Researcher: The target is a hydrogenase maturation protease from Betaproteobacteria: MHVVVIAVGNDARGDDALGPMLLTRVTEAGFTGVKTQLEFQLQVEHALDLAGADLVLFIDAAHGLRHPCELQELEPARATPAFSHALAPEAVLAVLEQLEGHAPPSFQLSVRGERFGLGEALSPLAEEAFDHAWELLATLLSAPGLLAWRRLAGMHRH

The starting nanobody, numbered sequentially along its chain, is: QVQLQESGGGLVQAGGSLRLSCAASGFIDSIFRIGWYRQAPGKEREFVAAILFSGVTKYADSVKGRFTISRDNAKNTVYLQMNSLKPEDTAVYYCAAKSLLSTTSRPYWGQGTQVTVSS

Predicted complex (target, then binder):
């Protein structure tokens, strides 16, 4: 099983450090068959980093989440930029699909944050969400499997 | 909501065995981690063992080789088999579950079951 984990975030911007911090924990834990990558924002070239993966997991922080973290399966899709200066994970997958005729099964782990200002510390809400997200992330990576990840992602459709 | 009910605690002599059970009910399909913690008088609650959604098990160093966690999915029950019990294993044992549908990061907890190991 070859798993690619890409965290997106800026550790200088409050709760946007959640992704980088989680990826550090993944690297320290040393899960077999897991490749980690940290990015401030996604770019078209990152499609090449996903080639040959059996599973892909994107990690980012988000505000407004009802749960401490949420897992969602992604579909390749052209992104319609709202006010984004970065590609969405779906757009990166669409580039890979265009290049290779398919994209690996891909998921996003979104972690609840509340403040994202430059130089801000991690909020208490984000600290609690970090612990919860880490336990889910460890669950996903300890024995990765498409059916298991799909079942867990399906639980968030409430 | 997830509800957890422990059973199987009691008094046992050192070297003996007990099996704890934790029956889960409610929205149990959302549980991704379930396990056991314990709290001795005057001490902080500490991790004992967990079983992940994937089936992977984890143990505290102090219980490795003596305790075994397992799951019966048909009964929605997690077991903690405790062998070679020592007086220092005396504590209230709590079942805890983490759920994807919780609005907080706190686990769901059972009421606890007392385990007393006499010398």
């Amino acid at each position: 099983m070859h798993v690619v984990v890409i965290a997106v975030g800026n550790d200088a911007r409050g709760d946007d450090a959640l992704g980088p911090m989680l990826l550090t924990r993944v690297t320290e834990a040393g899960f077999t068959g897991v490749k980690t990558q940290l990015e401030f924002q996604l770019q078209v070239e990152h499609a090449l980093d996903l080639a040959g993966a059996d599973l892909v997991l994107f990690i980012d922080a988000a505000h407004g989440l009802r749960h401490p973290c949420e897992l969602q399966e992604l579909e390749p899709a052209r992104a319609t930029p709202a006010f984004s200066h970065a590609l969405a994970p779906e757009a990166v997958l669409a580039v890979l699909e265009q290049l290779e005729g398919h994209a690996p099964p891909s998921f996003q782990l979104s972690v609840r944050g509340e403040r994202f200002g430059l130089g801000e510390a991690l909020s208490p809400l984000a600290e609690e969400a970090f612990d919860h997200a880490w336990e889910l992330l460890a669950t996903l990576l300890s024995a990765p499997g498409l059916l298991a990840w799909r079942r867990l992602a399906g639980m968030h459709r409430h | 909501q997830v509800q957890l009910q422990e059973s199987g605690g009691g008094l046992v002599q050192a070297g003996g065995s007990l099996r704890l059970s934790c029956a889960a009910s409610g929205f149990i399909d959302s549980i991704f981690r379930i396990g056991w913690y314990r709290q001795a008088p005057g001490k902080e609650r500490e991790f004992v063992a967990a079983i992940l959604f994937s089936g992977v098990t984890k143990y505290a160093d102090s219980v490795k080789g003596r305790f075994t966690i397992s799951r019966d999915n048909a009964k929605n029950t997690v077991y903690l088999q405790m062998n070679s019990l020592k007086p220092e294993d005396t504590a209230v044992y709590y079942c805890a579950a983490k759920s994807l549908l919780s609005t907080t990061s706190r686990p769901y907890w059972g009421q606890g079951t007392q385990v007393t190991v006499s010398s």

Modeller: All structures and binding outcomes here are computational estimates, and none has been measured.

Researcher: What does S105G, in the binder's CDR3 loop, do?

Modeller: It comes out ahead in the prediction and becomes the parent, the design that further swaps build on. Ser105 rests against target Glu128 and hydrogen-bonds to its backbone, whereas glycine only grazes target Pro68 and His132. Binder Leu101 gains packing against target His67, so removing the side chain may let the loop settle better.

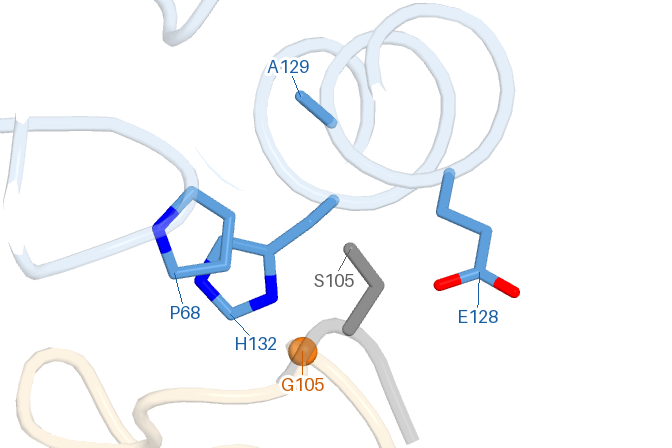
S105G beside target Pro68, Glu128 and His132, with the old side chain gray, the new orange and target residues blue. The close-ups each come from a single predicted structure, whose polar contacts are dashed; only those that persist from model to model count as bonds in the text.

Researcher: And R33H in CDR1?

Modeller: That falls far behind the parent. Arg33 lies against target Glu135, while the histidine variant has no reliably predicted binding position. Histidine is shorter and mostly neutral, probably a poorer partner for that acidic residue.

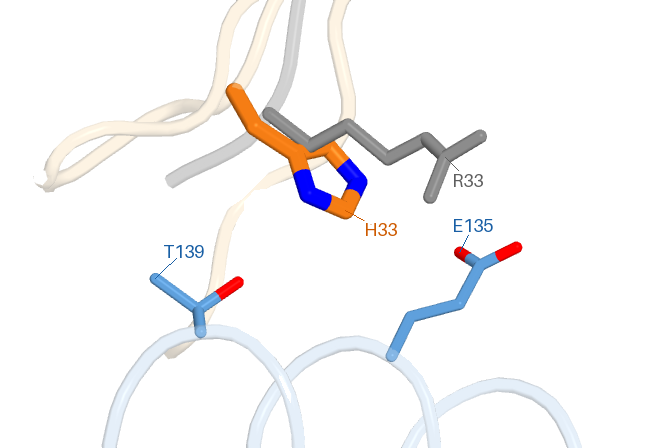
R33H laid onto the parent's pose, near target Glu135 and Thr139.

Researcher: How does F53I in CDR2 fare?

Modeller: The prediction puts it far behind. Phe53 nestles against target Ala148, Arg151 and Leu152. With isoleucine the complex is uncertain, but a smaller, branched side chain plausibly covers this helical patch less well.

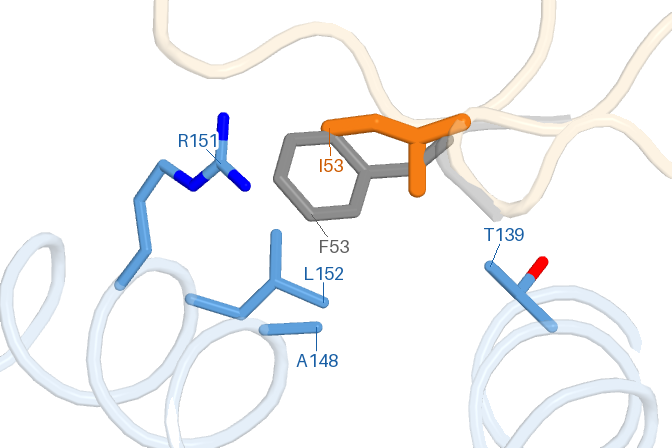
F53I with target Ala148, Arg151 and Leu152.

Researcher: What about S102R with R106K, both in CDR3?

Modeller: Together they land far behind. In the parent, Ser102 makes a backbone hydrogen bond to target His67, and Arg106 forms a salt bridge with target Glu128. The variant cannot be placed with confidence, and this trial cannot separate the two swaps.

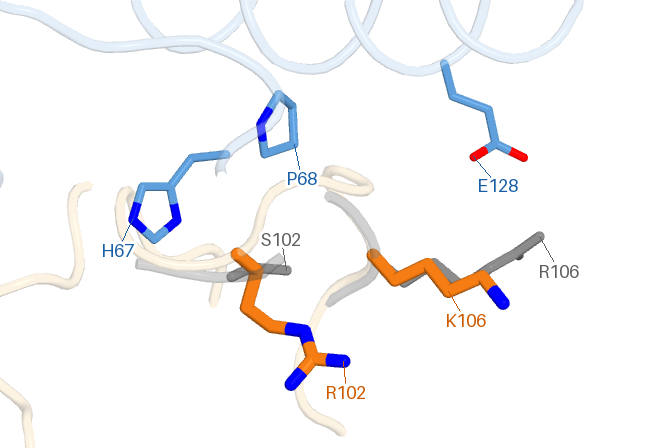
S102R and R106K overlaid on the parent's pose, near target His67, Pro68 and Glu128.

Researcher: Back in CDR2, what does F53W give?

Modeller: It also comes out far behind, with no dependable arrangement to inspect. Tryptophan keeps an aromatic ring, so that alone seems insufficient. The space by target Ala148, Arg151 and Leu152 may suit phenylalanine's particular size and shape.

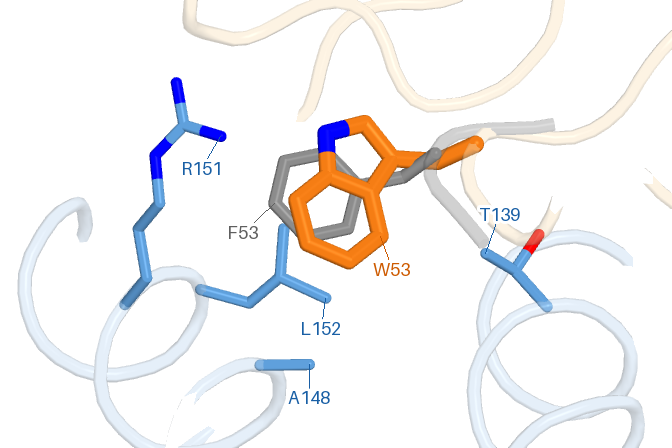
F53W with target Thr139, Ala148, Arg151 and Leu152.

Researcher: What happens with F32S in CDR1?

Modeller: The design drops far behind the parent. Phe32 covers His132, Glu135 and Leu136 on a target helix. The new contacts are unresolved, but small, polar serine would presumably leave much of that surface bare.

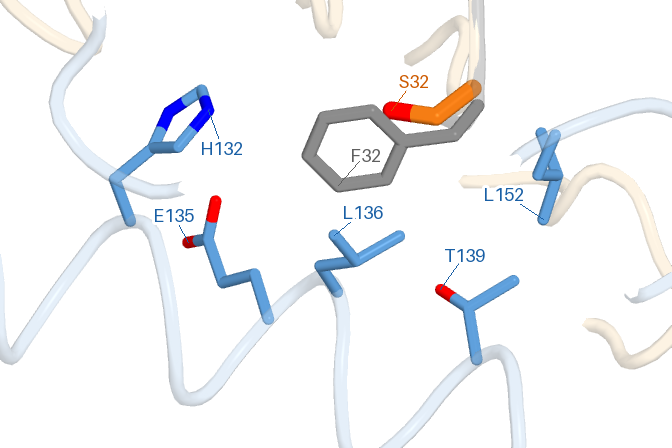
F32S on the parent's pose, facing target His132, Glu135 and Leu136.

Researcher: And F32I at the same position?

Modeller: Far behind again, without a trustworthy model of the complex. Isoleucine is hydrophobic, which suggests that the target surface around His132 and Leu136 also needs the reach or flat face of the ring.

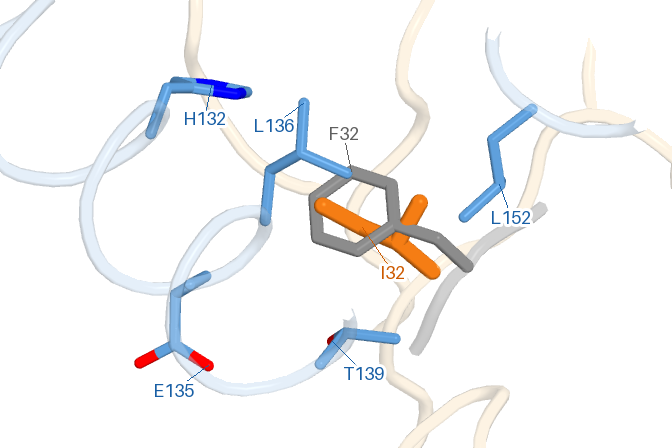
F32I beside target His132, Glu135 and Leu136.

Researcher: How do L52Y in CDR2 and L101F in CDR3 do together?

Modeller: They come out far behind in the prediction. Leu52 contacts target Thr139, while Leu101 leans on target His67 and makes a backbone hydrogen bond to it. Either bulkier ring might crowd the interface, but the variant's placement is uncertain and neither swap can be singled out.

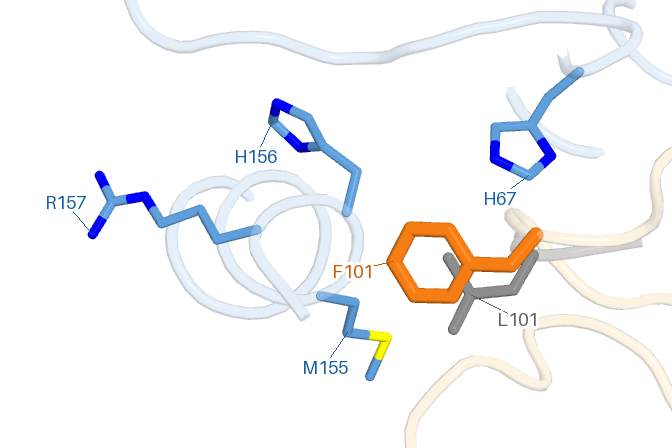
L101F with target His67, Met155 and His156.

Researcher: What does S102N do alone?

Modeller: It leaves the design far behind, with no clear binding position. Serine's hydrogen bond to target His67 involves backbone, and asparagine could in principle keep it, so the contacts do not explain the loss.

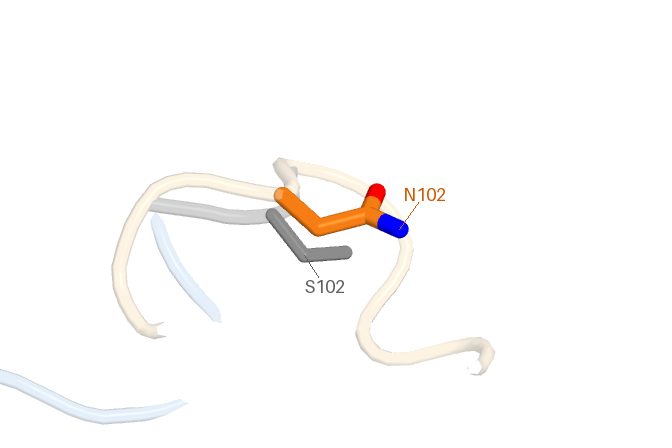
S102N, with no target residue close enough to be drawn.

Researcher: Where does K98T, in CDR3, end up?

Modeller: Far behind the parent. Lys98 lies along target Glu135 and forms a salt bridge with it. No reliable complex emerges for threonine, which lacks both the charge and, probably, the reach for that pairing.

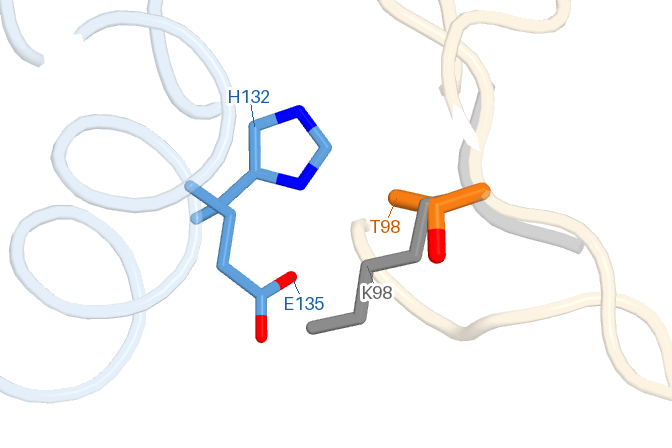
K98T placed on the parent's pose, near target His132 and Glu135.

Researcher: What about L52T in CDR2?

Modeller: This trial comes out far behind, and its contacts cannot be established. Threonine is shorter and more polar than leucine, so it may fail to reproduce the packing against target Thr139.

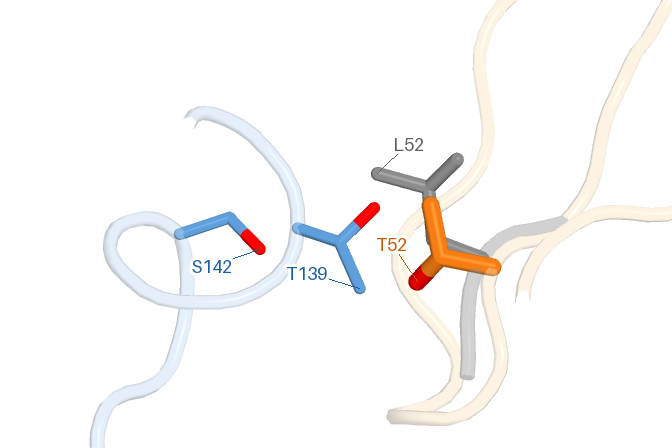
L52T on the parent's pose, beside target Thr139 and Ser142.

Researcher: How does S102Y compare?

Modeller: The prediction places it far behind, too uncertain in position to show whether the bond to target His67 survives. Taken with asparagine, it suggests that this part of CDR3 tolerates larger side chains poorly.

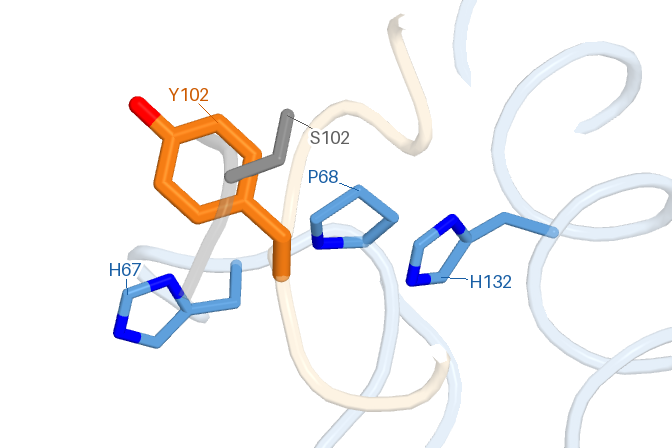
S102Y overlaid on the parent's pose, near target His67, Pro68 and His132.

Researcher: And L52Q?

Modeller: It falls far behind too, with no settled placement. Glutamine has the length that threonine lacks, so leucine's nonpolar shape is probably what suits the contact with target Thr139.

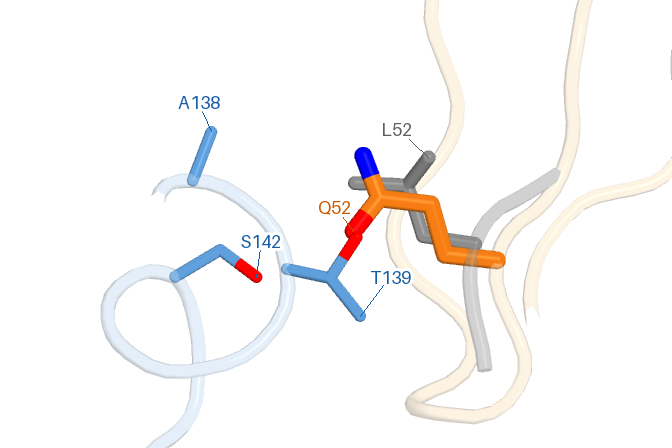
L52Q laid onto the parent's pose, by target Ala138, Thr139 and Ser142.

Researcher: What does K98R give?

Modeller: It comes out far ahead, joining S105G in the new parent. Arginine keeps lysine's salt bridge and packing with target Glu135 and also lies against target His132. Its broad, flat charged group may serve both neighbours at once. Elsewhere, binder Arg106 gains packing against target Glu128, and binder Phe53 trades target Ala148 for Met155.

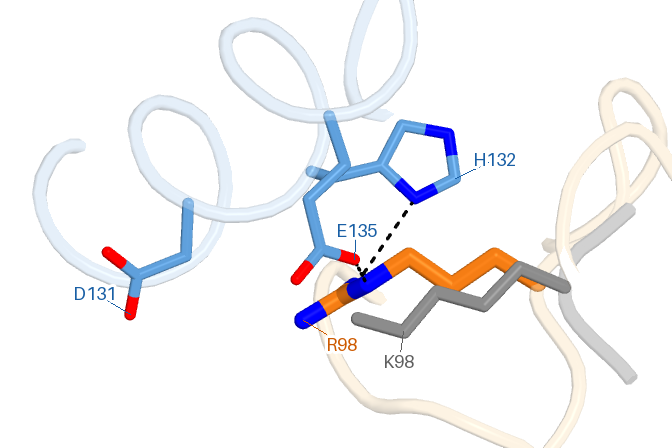
K98R with target Asp131, His132 and Glu135.

Researcher: What about S54T in CDR2 with S99A in CDR3?

Modeller: The pair moves ahead in the prediction, and both are carried forward. Their own contacts stay faint: residue 54 brushes target Ala143 and now Ala148, and residue 99 still skims target His132. However, binder Phe32 and Phe53 both gain target Thr139. Phe53 also regains target Ala148 while leaving Arg151 and Met155, and binder Val56 leaves target Ser142. This reseating of the rings may explain the gain, though neither swap can take the credit alone.

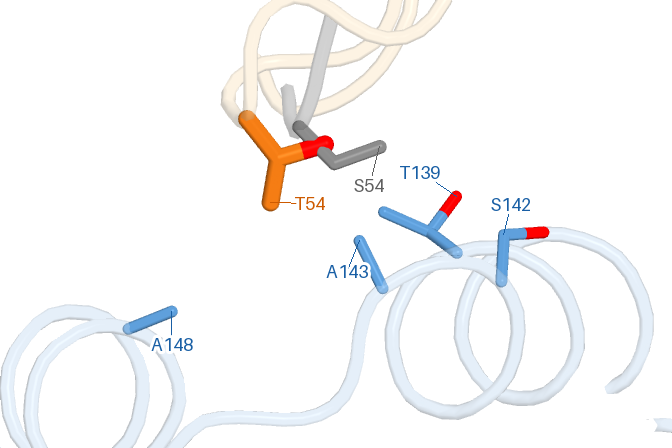
S54T near target Thr139, Ser142, Ala143 and Ala148.

Researcher: How do R33L in CDR1 and F53M in CDR2 fare?

Modeller: They come out behind the parent. Leu33 still touches target Glu135 but cannot form arginine's salt bridge. Met53 keeps target Leu152 while losing Thr139 and Ala148. Binder Arg98 also loses its bridge to target Glu135, and binder Phe32 its contact with target Thr139. Lost charge pairing and lost packing could both contribute.

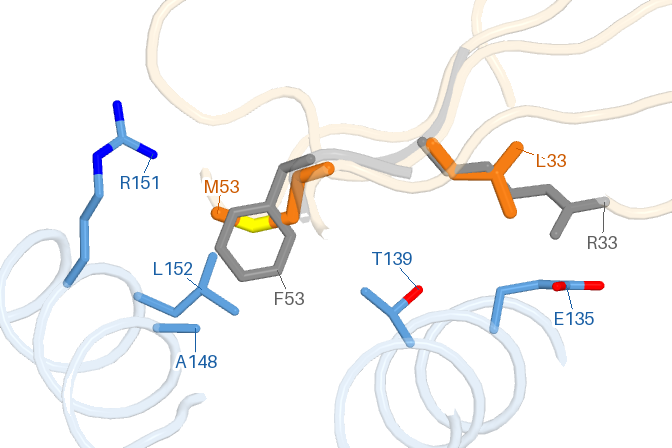
F53M and R33L with target Glu135, Thr139, Ala148 and Leu152.

Researcher: And G105V in CDR3?

Modeller: Valine puts the design behind. Where glycine makes only glancing contacts, it presses against target Pro68, Leu125, Glu128 and Ala129, and binder Arg98 gains a hydrogen bond to target His132. But binder Thr103 loses its backbone hydrogen bond to target Arg112. The added bulk may shift the loop at a cost that outweighs the new contacts.

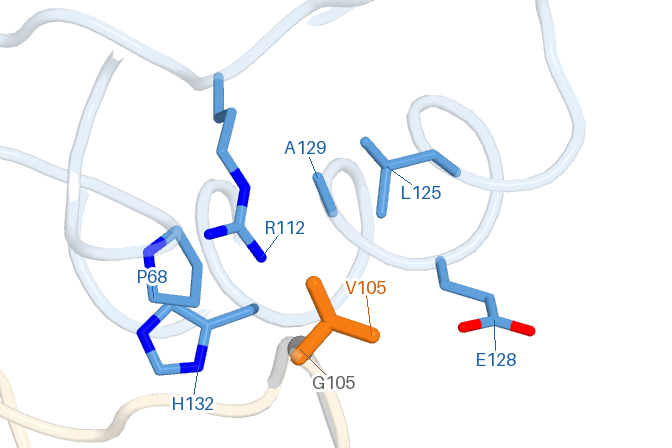
G105V among target Pro68, Arg112, Leu125, Glu128 and Ala129.

Researcher: What happens with S102H and T104F, in the same loop?

Modeller: They come out far behind, without a credible bound arrangement. In the parent, Ser102 has its backbone bond to target His67, and Thr104 lightly touches target Pro68, Arg112 and His132. The result fits the other enlargements at position 102, but the share due to T104F is unknown.

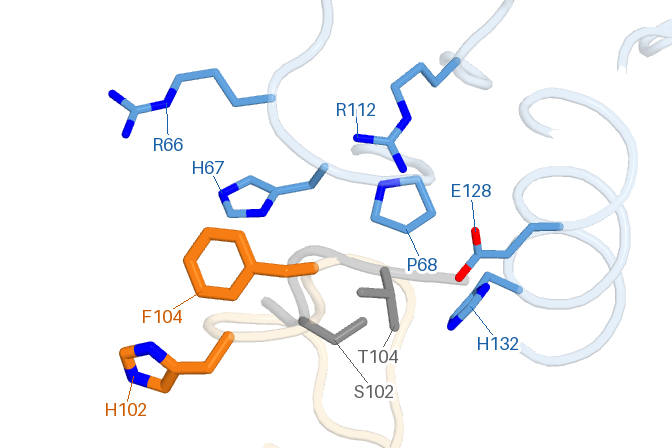
T104F and S102H near target His67, Pro68, Arg112 and His132.

Researcher: Which design is best overall?

Modeller: The one carrying S54T, K98R, S99A and S105G, which comes out far ahead of the start and has a confidently predicted interface. Its sequence is: QVQLQESGGGLVQAGGSLRLSCAASGFIDSIFRIGWYRQAPGKEREFVAAILFTGVTKYADSVKGRFTISRDNAKNTVYLQMNSLKPEDTAVYYCAARALLSTTGRPYWGQGTQVTVSS

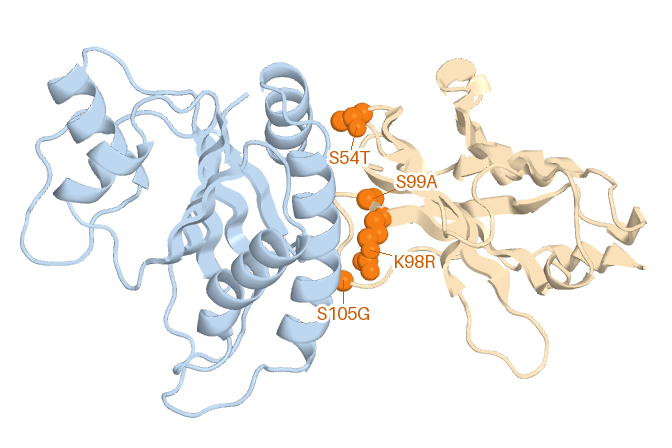
The whole final complex, with the target pale blue, the binder pale orange and side chains that differ from the start as orange spheres.

Researcher: What does this target want from a binder?

Modeller: The predictions favor long, positively charged side chains facing its helical glutamates: binder Arg33 and Arg98 at target Glu135, and binder Arg106 at target Glu128. At position 98, arginine does much better than lysine.

Beside these, they favor well-fitted nonpolar side chains. Binder Phe32 spans target His132, Glu135, Leu136 and Thr139, binder Leu52 meets target Thr139, and binder Phe53 covers target Thr139, Ala148 and Leu152. Binder Leu100 and Leu101 extend the packing to target Met155 and His156, though no trial isolates their contribution.

In CDR3, they favor small Ser102 and Gly105, with backbone hydrogen bonds linking the loop to target His67 and Arg112. They disfavor added bulk at those two binder positions, removing the positive charges near target Glu135, and changing the shape or polarity of binder Phe32, Leu52 or Phe53.